# Mutating an antibody Fv against a Eubacterium acyl carrier protein

The target is an acyl carrier protein from Eubacterium, possibly a single domain of it.

Target sequence: MRNDIVEILCDINPLLDPDDEDMSIAEFLESKQLMELIARLEDHFDIDIPYDDRNEDNFYSVDTIIELLERLQ

Starting Fv, numbered sequentially along its heavy (H:) and light (L:) chains: VH: EVQLVQSGAEVKKPGSSVKVSCKASGYTFTKYIISWVRQAPGQGLEWMGEITPKSGRTYYAQKFQGRVTITADESTSTAYMELSSLRSEDTAVYYCARSQRYYPDYDYWGQGTLVTVSS VL: NFMLTQPHSVSESPGKTVTISCTRSSGKISDQYVQWYQQRPGSAPTTVIYRDSNRPSGVPDRFSGSIDSSSNSASLTISGLKTEDEADYYCQSYEFGDPPTVFGGGTKLTVL

A model of the two together, with the target as the first chain:
Amino acid sequence: MRNDIVEILCDINPLLDPDDEDMSIAEFLESKQLMELIARLEDHFDIDIPYDDRNEDNFYSVDTIIELLERLQ
Amino acid sequence: EVQLVQSGAEVKKPGSSVKVSCKASGYTFTKYIISWVRQAPGQGLEWMGEITPKSGRTYYAQKFQGRVTITADESTSTAYMELSSLRSEDTAVYYCARSQRYYPDYDYWGQGTLVTVSS
Amino acid sequence: NFMLTQPHSVSESPGKTVTISCTRSSGKISDQYVQWYQQRPGSAPTTVIYRDSNRPSGVPDRFSGSIDSSSNSASLTISGLKTEDEADYYCQSYEFGDPPTVFGGGTKLTVL
Repeated sequence: MRNDIVEILCDINPLLDPDDEDMSIAEFLESKQLMELIARLEDHFDIDIPYDDRNEDNFYSVDTIIELLERLQ
Repeated sequence: EVQLVQSGAEVKKPGSSVKVSCKASGYTFTKYIISWVRQAPGQGLEWMGEITPKSGRTYYAQKFQGRVTITADESTSTAYMELSSLRSEDTAVYYCARSQRYYPDYDYWGQGTLVTVSS
Repeated sequence: NFMLTQPHSVSESPGKTVTISCTRSSGKISDQYVQWYQQRPGSAPTTVIYRDSNRPSGVPDRFSGSIDSSSNSASLTISGLKTEDEADYYCQSYEFGDPPTVFGGGTKLTVL
């Protein structure tokens, strides 16, 4: 799971450092890139991410994204 | 070729309900969102709501909350929109449209269904 | 919530160029993609521009879309106008994390 998320993130934005825990992914990504991230996660993991879950807290780090995806499976 | 084919025109009395169907073909039904958009005579396009057929999850515009129900049947690749407690101002052409998974851009539209509400 | 404002109508002669504007009331126009739809009388809308500037297959290259961040607007430009371009045109955009999509009020293009 983690490696797939990191690969998707780096494909969307090559400047993003997935190991930087002081950087919010949701704030670093442009709005269009964050939308693409959500769509790719839904497609790759075969899930539906509700609009209420599309927030900075859930998309803060790779770890928070993992927690979100595990809850939605 | 992607197609969205809607049910035929309907004439309804105030206070009744209408259920419009939208049959999809030419693509994997569960990979795209189906949205419903209406257009009153001489007016612009108005978004009503959407369904994610894979999960059955729906979202409705606040204006229609409580009156609209959107459903999907995966086995027939068909989406439905039901609007209840009809009023004369609900007279419109009702469209279904497919939105792409990445972005809510509507690449294919049904032909439209005229619903006339008159006493 | 935000609004997309379009002129009510525009007109221009065959062979000329017309530009239809779409101004966003709040939030940045550049933060989400803008689509453009053409609707001929009695017909369903069809996409002429998606994701700001892309043309679907079959849409002539005389249709182009652009974004102007300084005026917070999108534009649809149609060059080499033909009588068949006479239609209503709608812009559309959305907000991240909020489900309603928003359509502009529509612009009637007359080619005379």

Every structure here is a model, and every verdict on binding is a prediction drawn from the modelled interface, not a measurement.

## Step 1: H:R57→G and H:Y59→F

Combining H:R57→G with H:Y59→F in CDR-H2 is predicted to be deleterious. In the starting design, H:R57 forms a salt bridge with target D48 and rests against target P50, while H:Y59 lies against target Y51 and hydrogen bonds to its backbone. Glycine gives up the charged side chain, and phenylalanine lacks the hydroxyl. Either loss could matter, but the variant cannot be placed reliably on the target, so its contacts are unknown. The starting design remains the running best.

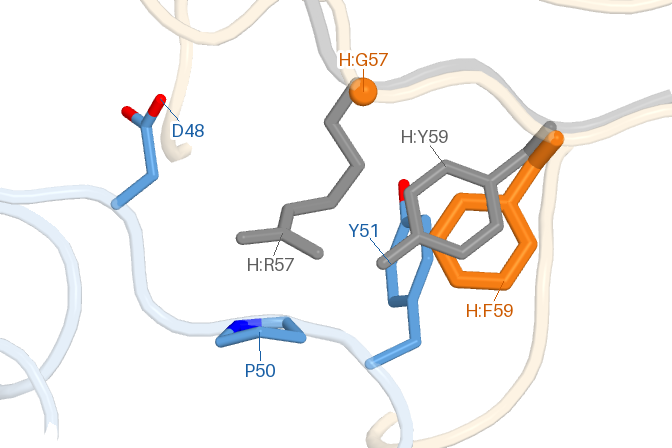
H:R57→G and H:Y59→F beside target D48, P50 and Y51, with old side chains in gray, new ones in orange and target residues in blue. Dashes in these pictures mark polar contacts in a single prediction; the text goes by what most predictions agree on, which may be fewer bonds.

## Step 2: H:Y59→T, L:Y33→D, L:D52→E and L:F96→G

With H:Y59→T, L:Y33→D, L:D52→E and L:F96→G, predicted affinity decreases, and the set is dropped. L:F96 originally nestles among target L34, M35, I38 and R54. Target K32 lies against L:Y33 and pairs with the charge of L:D52, and H:Y59 covers target Y51. The mutations strip aromatic rings from all of these patches, so lost packing is a plausible cause, although there is no trustworthy model of the new complex to confirm it.

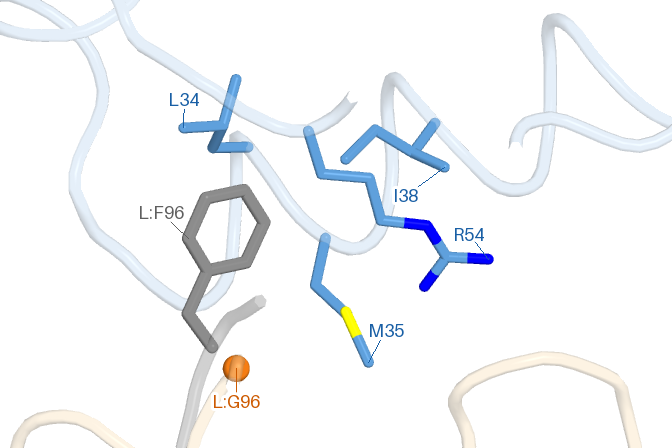
L:F96→G with target L34, M35, I38 and R54, the variant overlaid on the earlier pose.

## Step 3: H:S55→A, H:Y102→R, L:Y33→L and L:Y94→W

After H:S55→A, H:Y102→R, L:Y33→L and L:Y94→W, the modelled interface deteriorates, so the running best stands. Alanine cannot make the side-chain hydrogen bond that H:S55 offers target D48, and arginine brings a charge to where H:Y102 meets the nonpolar target A39. The light-chain mutations replace the ring beside target K32 and enlarge a residue that only grazes target M35. The new binding geometry is uncertain, and the blame cannot be divided.

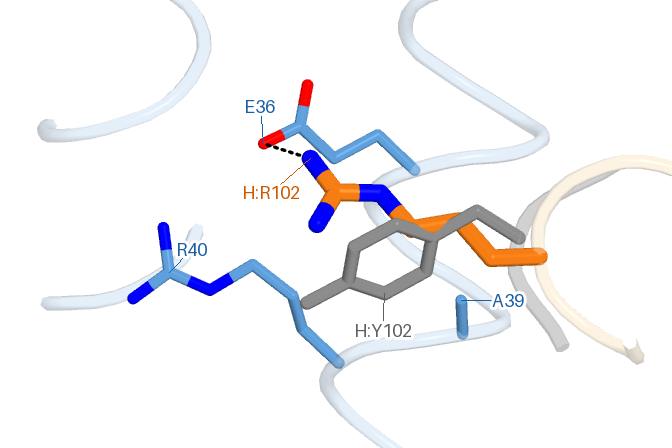
H:Y102→R near target E36, A39 and R40.

## Step 4: H:Y59→F and L:Y94→N

Pairing H:Y59→F with L:Y94→N lowers predicted affinity, and neither is kept. H:Y59 again loses the hydroxyl that reaches the backbone of target Y51, while a small polar amide replaces the L:Y94 ring at the edge of target M35. No dependable pose emerges. Phenylalanine at H:59 has now appeared in two setbacks, but always with a partner, so these do not prove that the hydroxyl is needed.

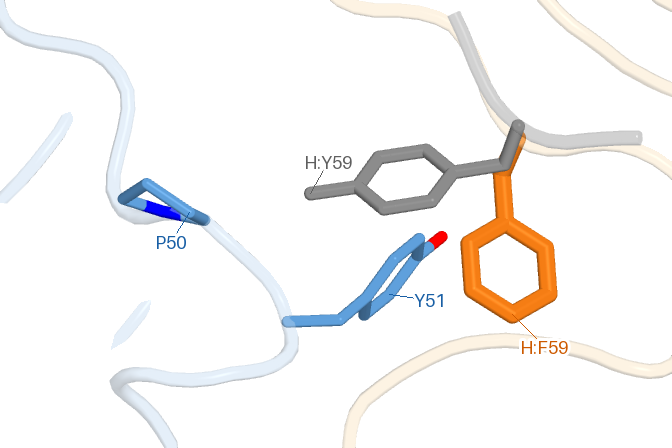
H:Y59→F with target P50 and Y51, the variant superimposed on the earlier pose.

## Step 5: L:D31→Q, L:Y33→N, L:D52→I and L:P99→Q

The light-chain set L:D31→Q, L:Y33→N, L:D52→I and L:P99→Q is predicted to be deleterious and is discarded. Target K32 starts out flanked by the L:Y33 ring, a salt bridge from L:D52 and, more loosely, L:D31. Removing the acids and the ring probably leaves that lysine poorly accommodated. The proline that sits against target Y51 goes too. The variant's placement is unresolved, so this reading rests on the old contacts alone.

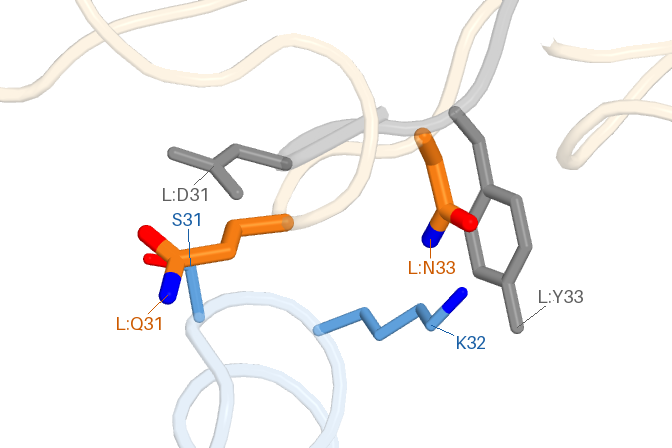
L:D31→Q and L:Y33→N next to target S31 and K32.

## Step 6: H:E50→Y, L:S30→E, L:F96→I and L:P99→F

When H:E50→Y, L:S30→E, L:F96→I and L:P99→F go in together, the modelled interface deteriorates. H:E50 hydrogen bonds to target Y51 and L:P99 presses against it, so large rings at both positions may crowd that tyrosine. Isoleucine at L:96 stays hydrophobic but lacks the broad face of phenylalanine. L:S30 bonds to target K32 through its backbone, which glutamate could in principle still do. No reliable structure is available to test these ideas, and the starting design stays the running best.

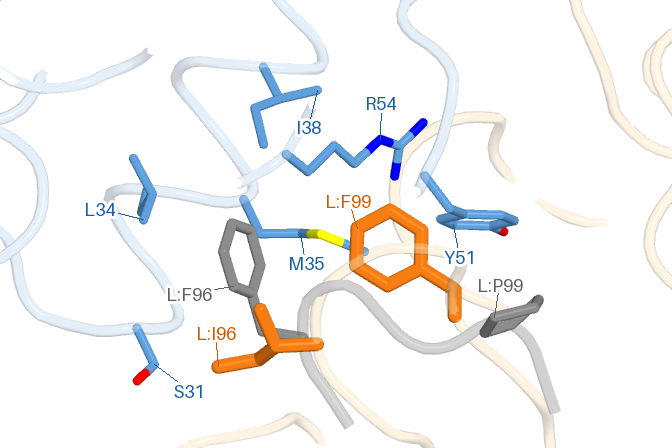
L:F96→I and L:P99→F overlaid on the earlier pose, with target S31, L34, M35, I38, Y51 and R54.

## Step 7: H:K54→R and H:Y102→V

With H:K54→R and H:Y102→V, predicted affinity increases greatly, and this variant becomes the running best. H:R54 keeps the lysine's salt bridge and its hydrogen bond to the backbone of target D46, and now also lies against that residue. In CDR-H3, H:Y102 engages only target A39, whereas the smaller H:V102 reaches target M35, I38 and A39.

A compact, branched side chain seems to let the loop settle onto this hydrophobic stretch of helix. Consistent with that, H:Y103 now meets target A39. H:K31 also gains a salt bridge to target D46. This step alone cannot say which mutation matters more.

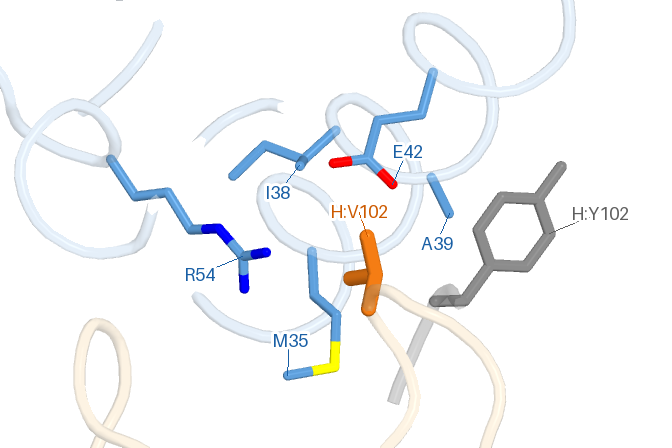
H:Y102→V with target M35, I38, A39, E42 and R54, the old binder overlaid on the new pose.

## Step 8: H:T52→V, H:R101→S, L:Y94→I and L:G97→R

Together, H:T52→V, H:R101→S, L:Y94→I and L:G97→R are predicted to be neutral, and they are not carried forward. H:V52 sits more firmly against target D48 than threonine does, and L:R97 lies along target R54 and hydrogen bonds to its backbone. On the other side, H:S101 offers target E42 only a hydrogen bond in place of a salt bridge, and loses the arginine's link to the backbone of target I47. L:I94 largely withdraws from target M35. The gains and losses appear to cancel.

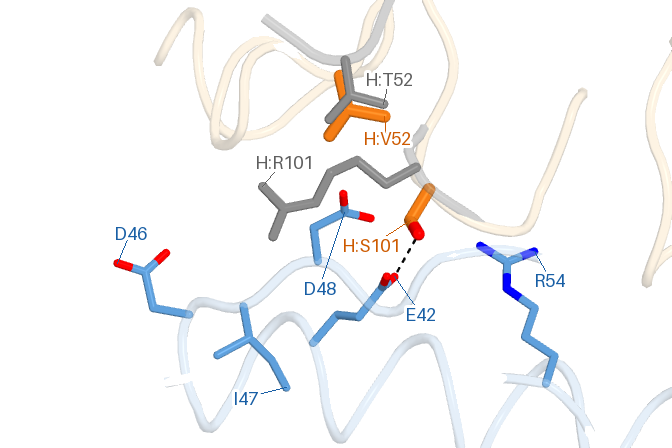
H:R101→S and H:T52→V among target E42, D46, I47, D48 and R54.

## Step 9: H:R54→K, H:R57→Y, L:Y33→V and L:P99→Y

Introducing H:R54→K, H:R57→Y, L:Y33→V and L:P99→Y makes the modelled interface deteriorate sharply, so the step 7 design stays. Tyrosine cannot replace the salt bridge from H:R57 to target D48, and valine offers less surface than L:Y33 to target K32 and M35. A much larger residue also replaces the proline beside target Y51, while H:54 keeps its charge. The variant has no credible pose, so the cause remains open.

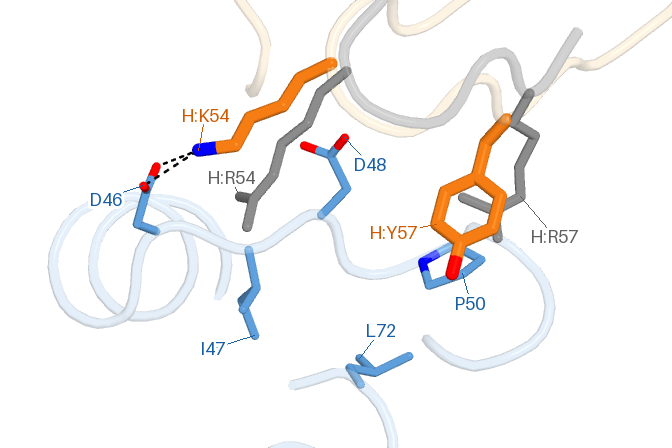
H:R54→K and H:R57→Y with target D46, I47, D48, P50 and L72.

## Step 10: H:R101→Y

On its own, H:R101→Y is predicted to be strongly deleterious and is rejected. The arginine forms a salt bridge with target E42 and a hydrogen bond to the backbone of target I47, whereas tyrosine merely leans on target E42. Lost charge may be only part of the explanation, because the step 8 variant loses it too and holds level. A bulky, rigid ring probably suits this polar spot poorly.

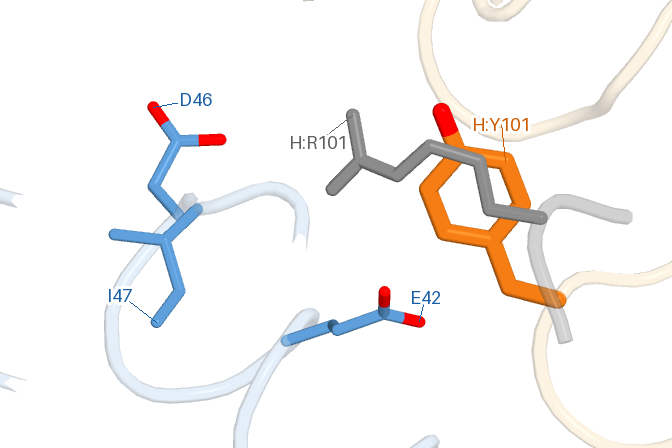
H:R101→Y beside target E42, D46 and I47.

## Step 11: L:G97→D

L:G97→D in CDR-L3 increases predicted affinity and joins the running best. Glycine only brushes target Y51, and aspartate makes similarly light contact with target Y51 and R54, so direct contacts do not explain the gain well. A negative charge near target R54 may help, as may a less flexible loop. Elsewhere, H:R101 settles against target E42 and D48 and shifts its hydrogen bond from the backbone of target I47 to that of I49.

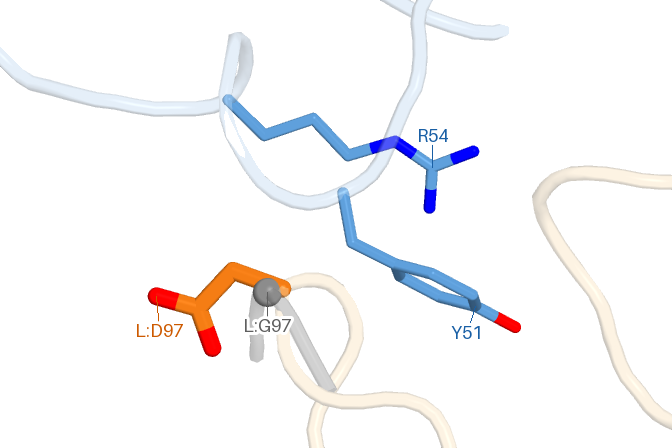
L:G97→D near target Y51 and R54.

## Step 12: H:T52→H, H:R101→P, L:Q32→D and L:P100→D

With H:T52→H, H:R101→P, L:Q32→D and L:P100→D, the modelled interface improves, and all four are carried forward. The new side chains do little directly. H:H52 skims target D48 and Y51, L:D32 skims target S31 and K32, and L:D100 has no persistent partner. H:P101 even gives up the arginine's salt bridges to target E42 and D48.

However, that arginine also sits close to target R54, so removing it may relieve repulsion between like charges, and L:D32 may complement target K32 at a distance. Nearby, H:S55 gains a hydrogen bond to target D48, and the backbone of L:D31 gains one to target S31. No single mutation can take the credit.

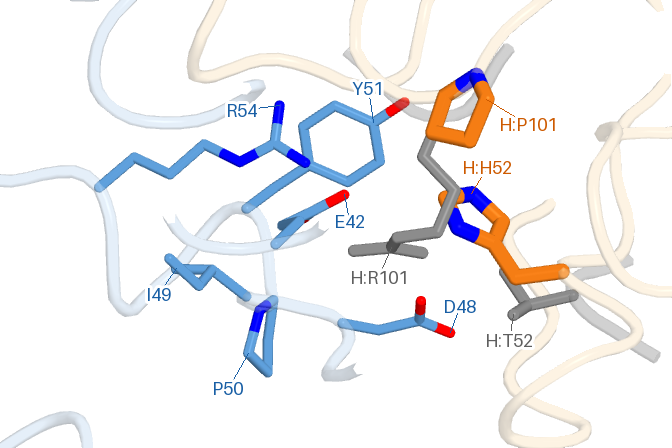
H:R101→P and H:T52→H with target E42, D48, I49, P50, Y51 and R54.

## Step 13: L:D31→S

L:D31→S leaves predicted affinity about the same, and the running best keeps aspartate. Both residues hydrogen bond to target S31 through their own backbone, which probably explains why exchanging these small side chains matters so little.

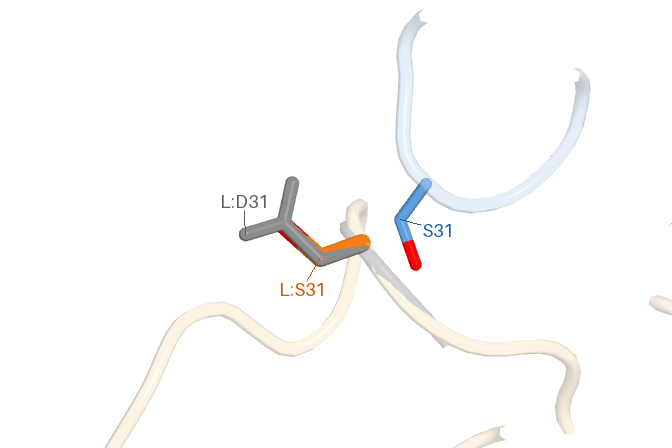
L:D31→S next to target S31.

## Step 14: H:V102→Y

The reversion H:V102→Y is predicted to be deleterious, so valine stays. Tyrosine retains contact with target A39 and reaches target D43, but it leaves target M35 and I38. This isolates one of the step 7 mutations, albeit in a later background, and suggests that fitting the hydrophobic patch counts for more here than side-chain size.

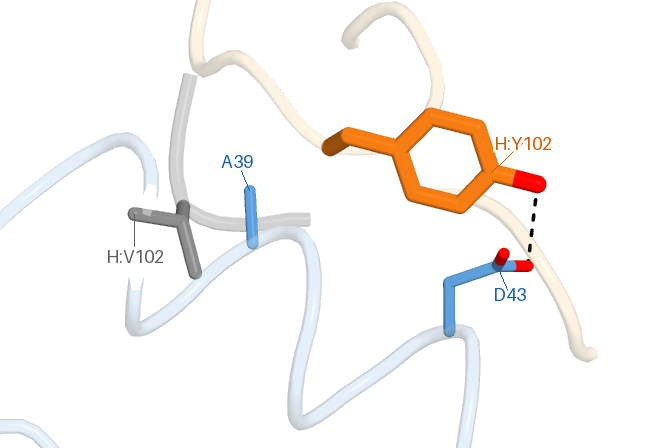
H:V102→Y with target A39 and D43, the old binder superimposed on the new pose.

## Step 15: H:R54→K

The reversion H:R54→K is predicted to be neutral, and the running best retains arginine. H:R54 forms salt bridges with target D46 and D48 and hydrogen bonds to the backbones of target E42 and I47. Lysine keeps only the packing and salt bridge at target D46, yet fares about as well. A positive charge near that aspartate seems to be enough. Taken with step 14, this points to H:V102 as the likelier source of the step 7 gain.

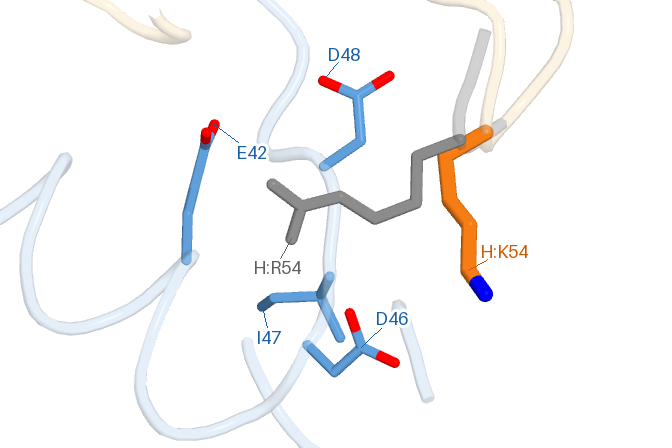
H:R54→K among target E42, D46, I47 and D48.

## Step 16: H:H52→S, H:V102→Y, L:D32→Q and L:D97→P

After H:H52→S, H:V102→Y, L:D32→Q and L:D97→P, predicted affinity decreases steeply, and the set is discarded. H:Y102 again abandons target M35 and I38, and H:Y103 loses target A39. L:P97 rests against target R54, but the backbone hydrogen bonds from L:F96 to target R54 and from L:D31 to target S31 disappear. Contacts at H:52 and L:32 stay marginal. The drop exceeds that of step 14, so the tyrosine is probably not solely responsible.

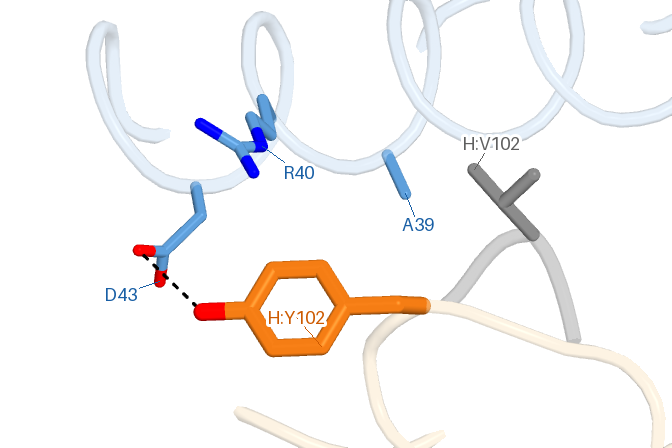
H:V102→Y with target A39, R40 and D43, the old binder overlaid on the new pose.

## Step 17: L:D97→P

With L:D97→P alone, the modelled interface deteriorates, and aspartate stays. Proline makes fuller contact with target R54, but it removes the negative charge, and the L:F96 backbone again loses its hydrogen bond to that arginine. Its ring may hold the loop in a less suitable shape. H:Y59 regains a hydrogen bond to the backbone of target Y51, which evidently does not compensate.

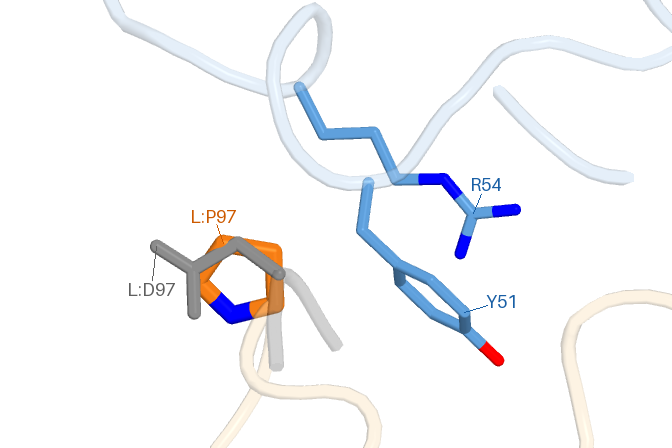
L:D97→P beside target Y51 and R54.

## Step 18: H:Y59→L

H:Y59→L is predicted to be highly deleterious and is not kept. The tyrosine lies against target Y51, whereas leucine finds no lasting contact with the target. Its neighbours suffer too: H:E50 loses its hydrogen bond to target Y51, and H:S55 no longer sits snugly against target D48. The aromatic side chain appears to support this whole part of CDR-H2 in a way that hydrophobicity alone cannot.

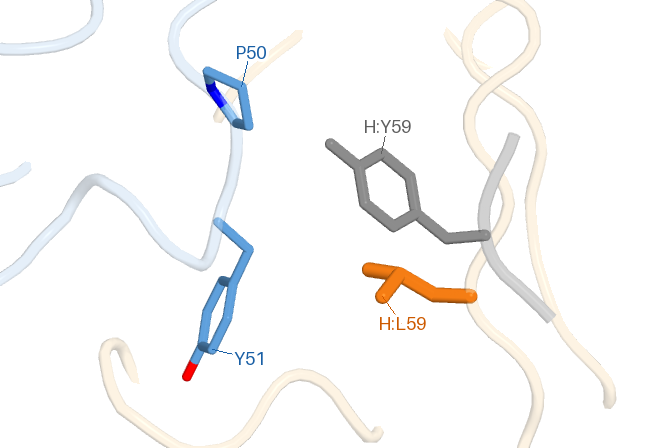
H:Y59→L near target P50 and Y51.

## The resulting design

The best design overall comes from step 12, and its predicted affinity is far above that of the start. It carries H:T52→H, H:K54→R, H:R101→P, H:Y102→V, L:Q32→D, L:G97→D and L:P100→D.

Final sequence: VH: EVQLVQSGAEVKKPGSSVKVSCKASGYTFTKYIISWVRQAPGQGLEWMGEIHPRSGRTYYAQKFQGRVTITADESTSTAYMELSSLRSEDTAVYYCARSQPVYPDYDYWGQGTLVTVSS VL: NFMLTQPHSVSESPGKTVTISCTRSSGKISDDYVQWYQQRPGSAPTTVIYRDSNRPSGVPDRFSGSIDSSSNSASLTISGLKTEDEADYYCQSYEFDDPDTVFGGGTKLTVL

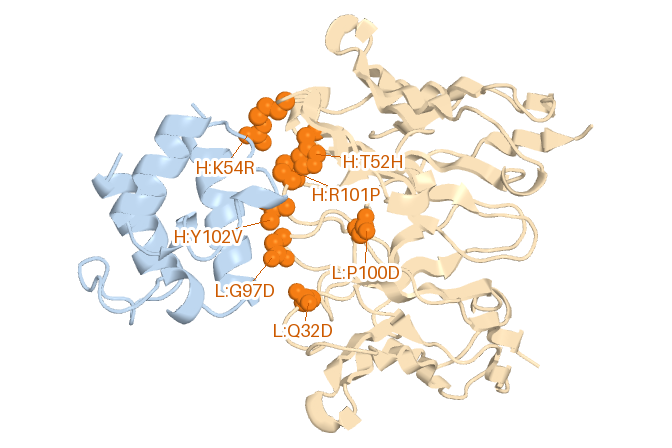
The whole final complex, with the target in pale blue, the binder in pale orange and the side chains that differ from the start as orange spheres.

## What this target wants from a binder

The predictions favor well-fitted hydrophobic cover for the helix bearing target L34, M35, I38 and A39. Compact valine suits H:102 better than tyrosine, with the rings of H:Y103, L:Y94 and L:F96 completing the patch. Nearby, target K32 is met by aromatic L:Y33 and acidic L:D52. Every variant that replaces L:Y33, L:D52 or L:F96 fares worse, though always alongside other mutations.

At target Y51, the models favor keeping tyrosine at H:59, supported by H:E50 and L:P99. The acidic loop at target D46 and D48 is matched by positive charge and hydrogen bond donors: arginine or lysine at H:54, along with H:S55 and H:R57. Near target R54, aspartate at L:97 is preferred to glycine or proline, and H:101 can do without its arginine, at least in combination with other changes.

The clearest things to avoid, each predicted to weaken binding on its own, are leucine at H:59, tyrosine at H:101 or H:102, and proline at L:97.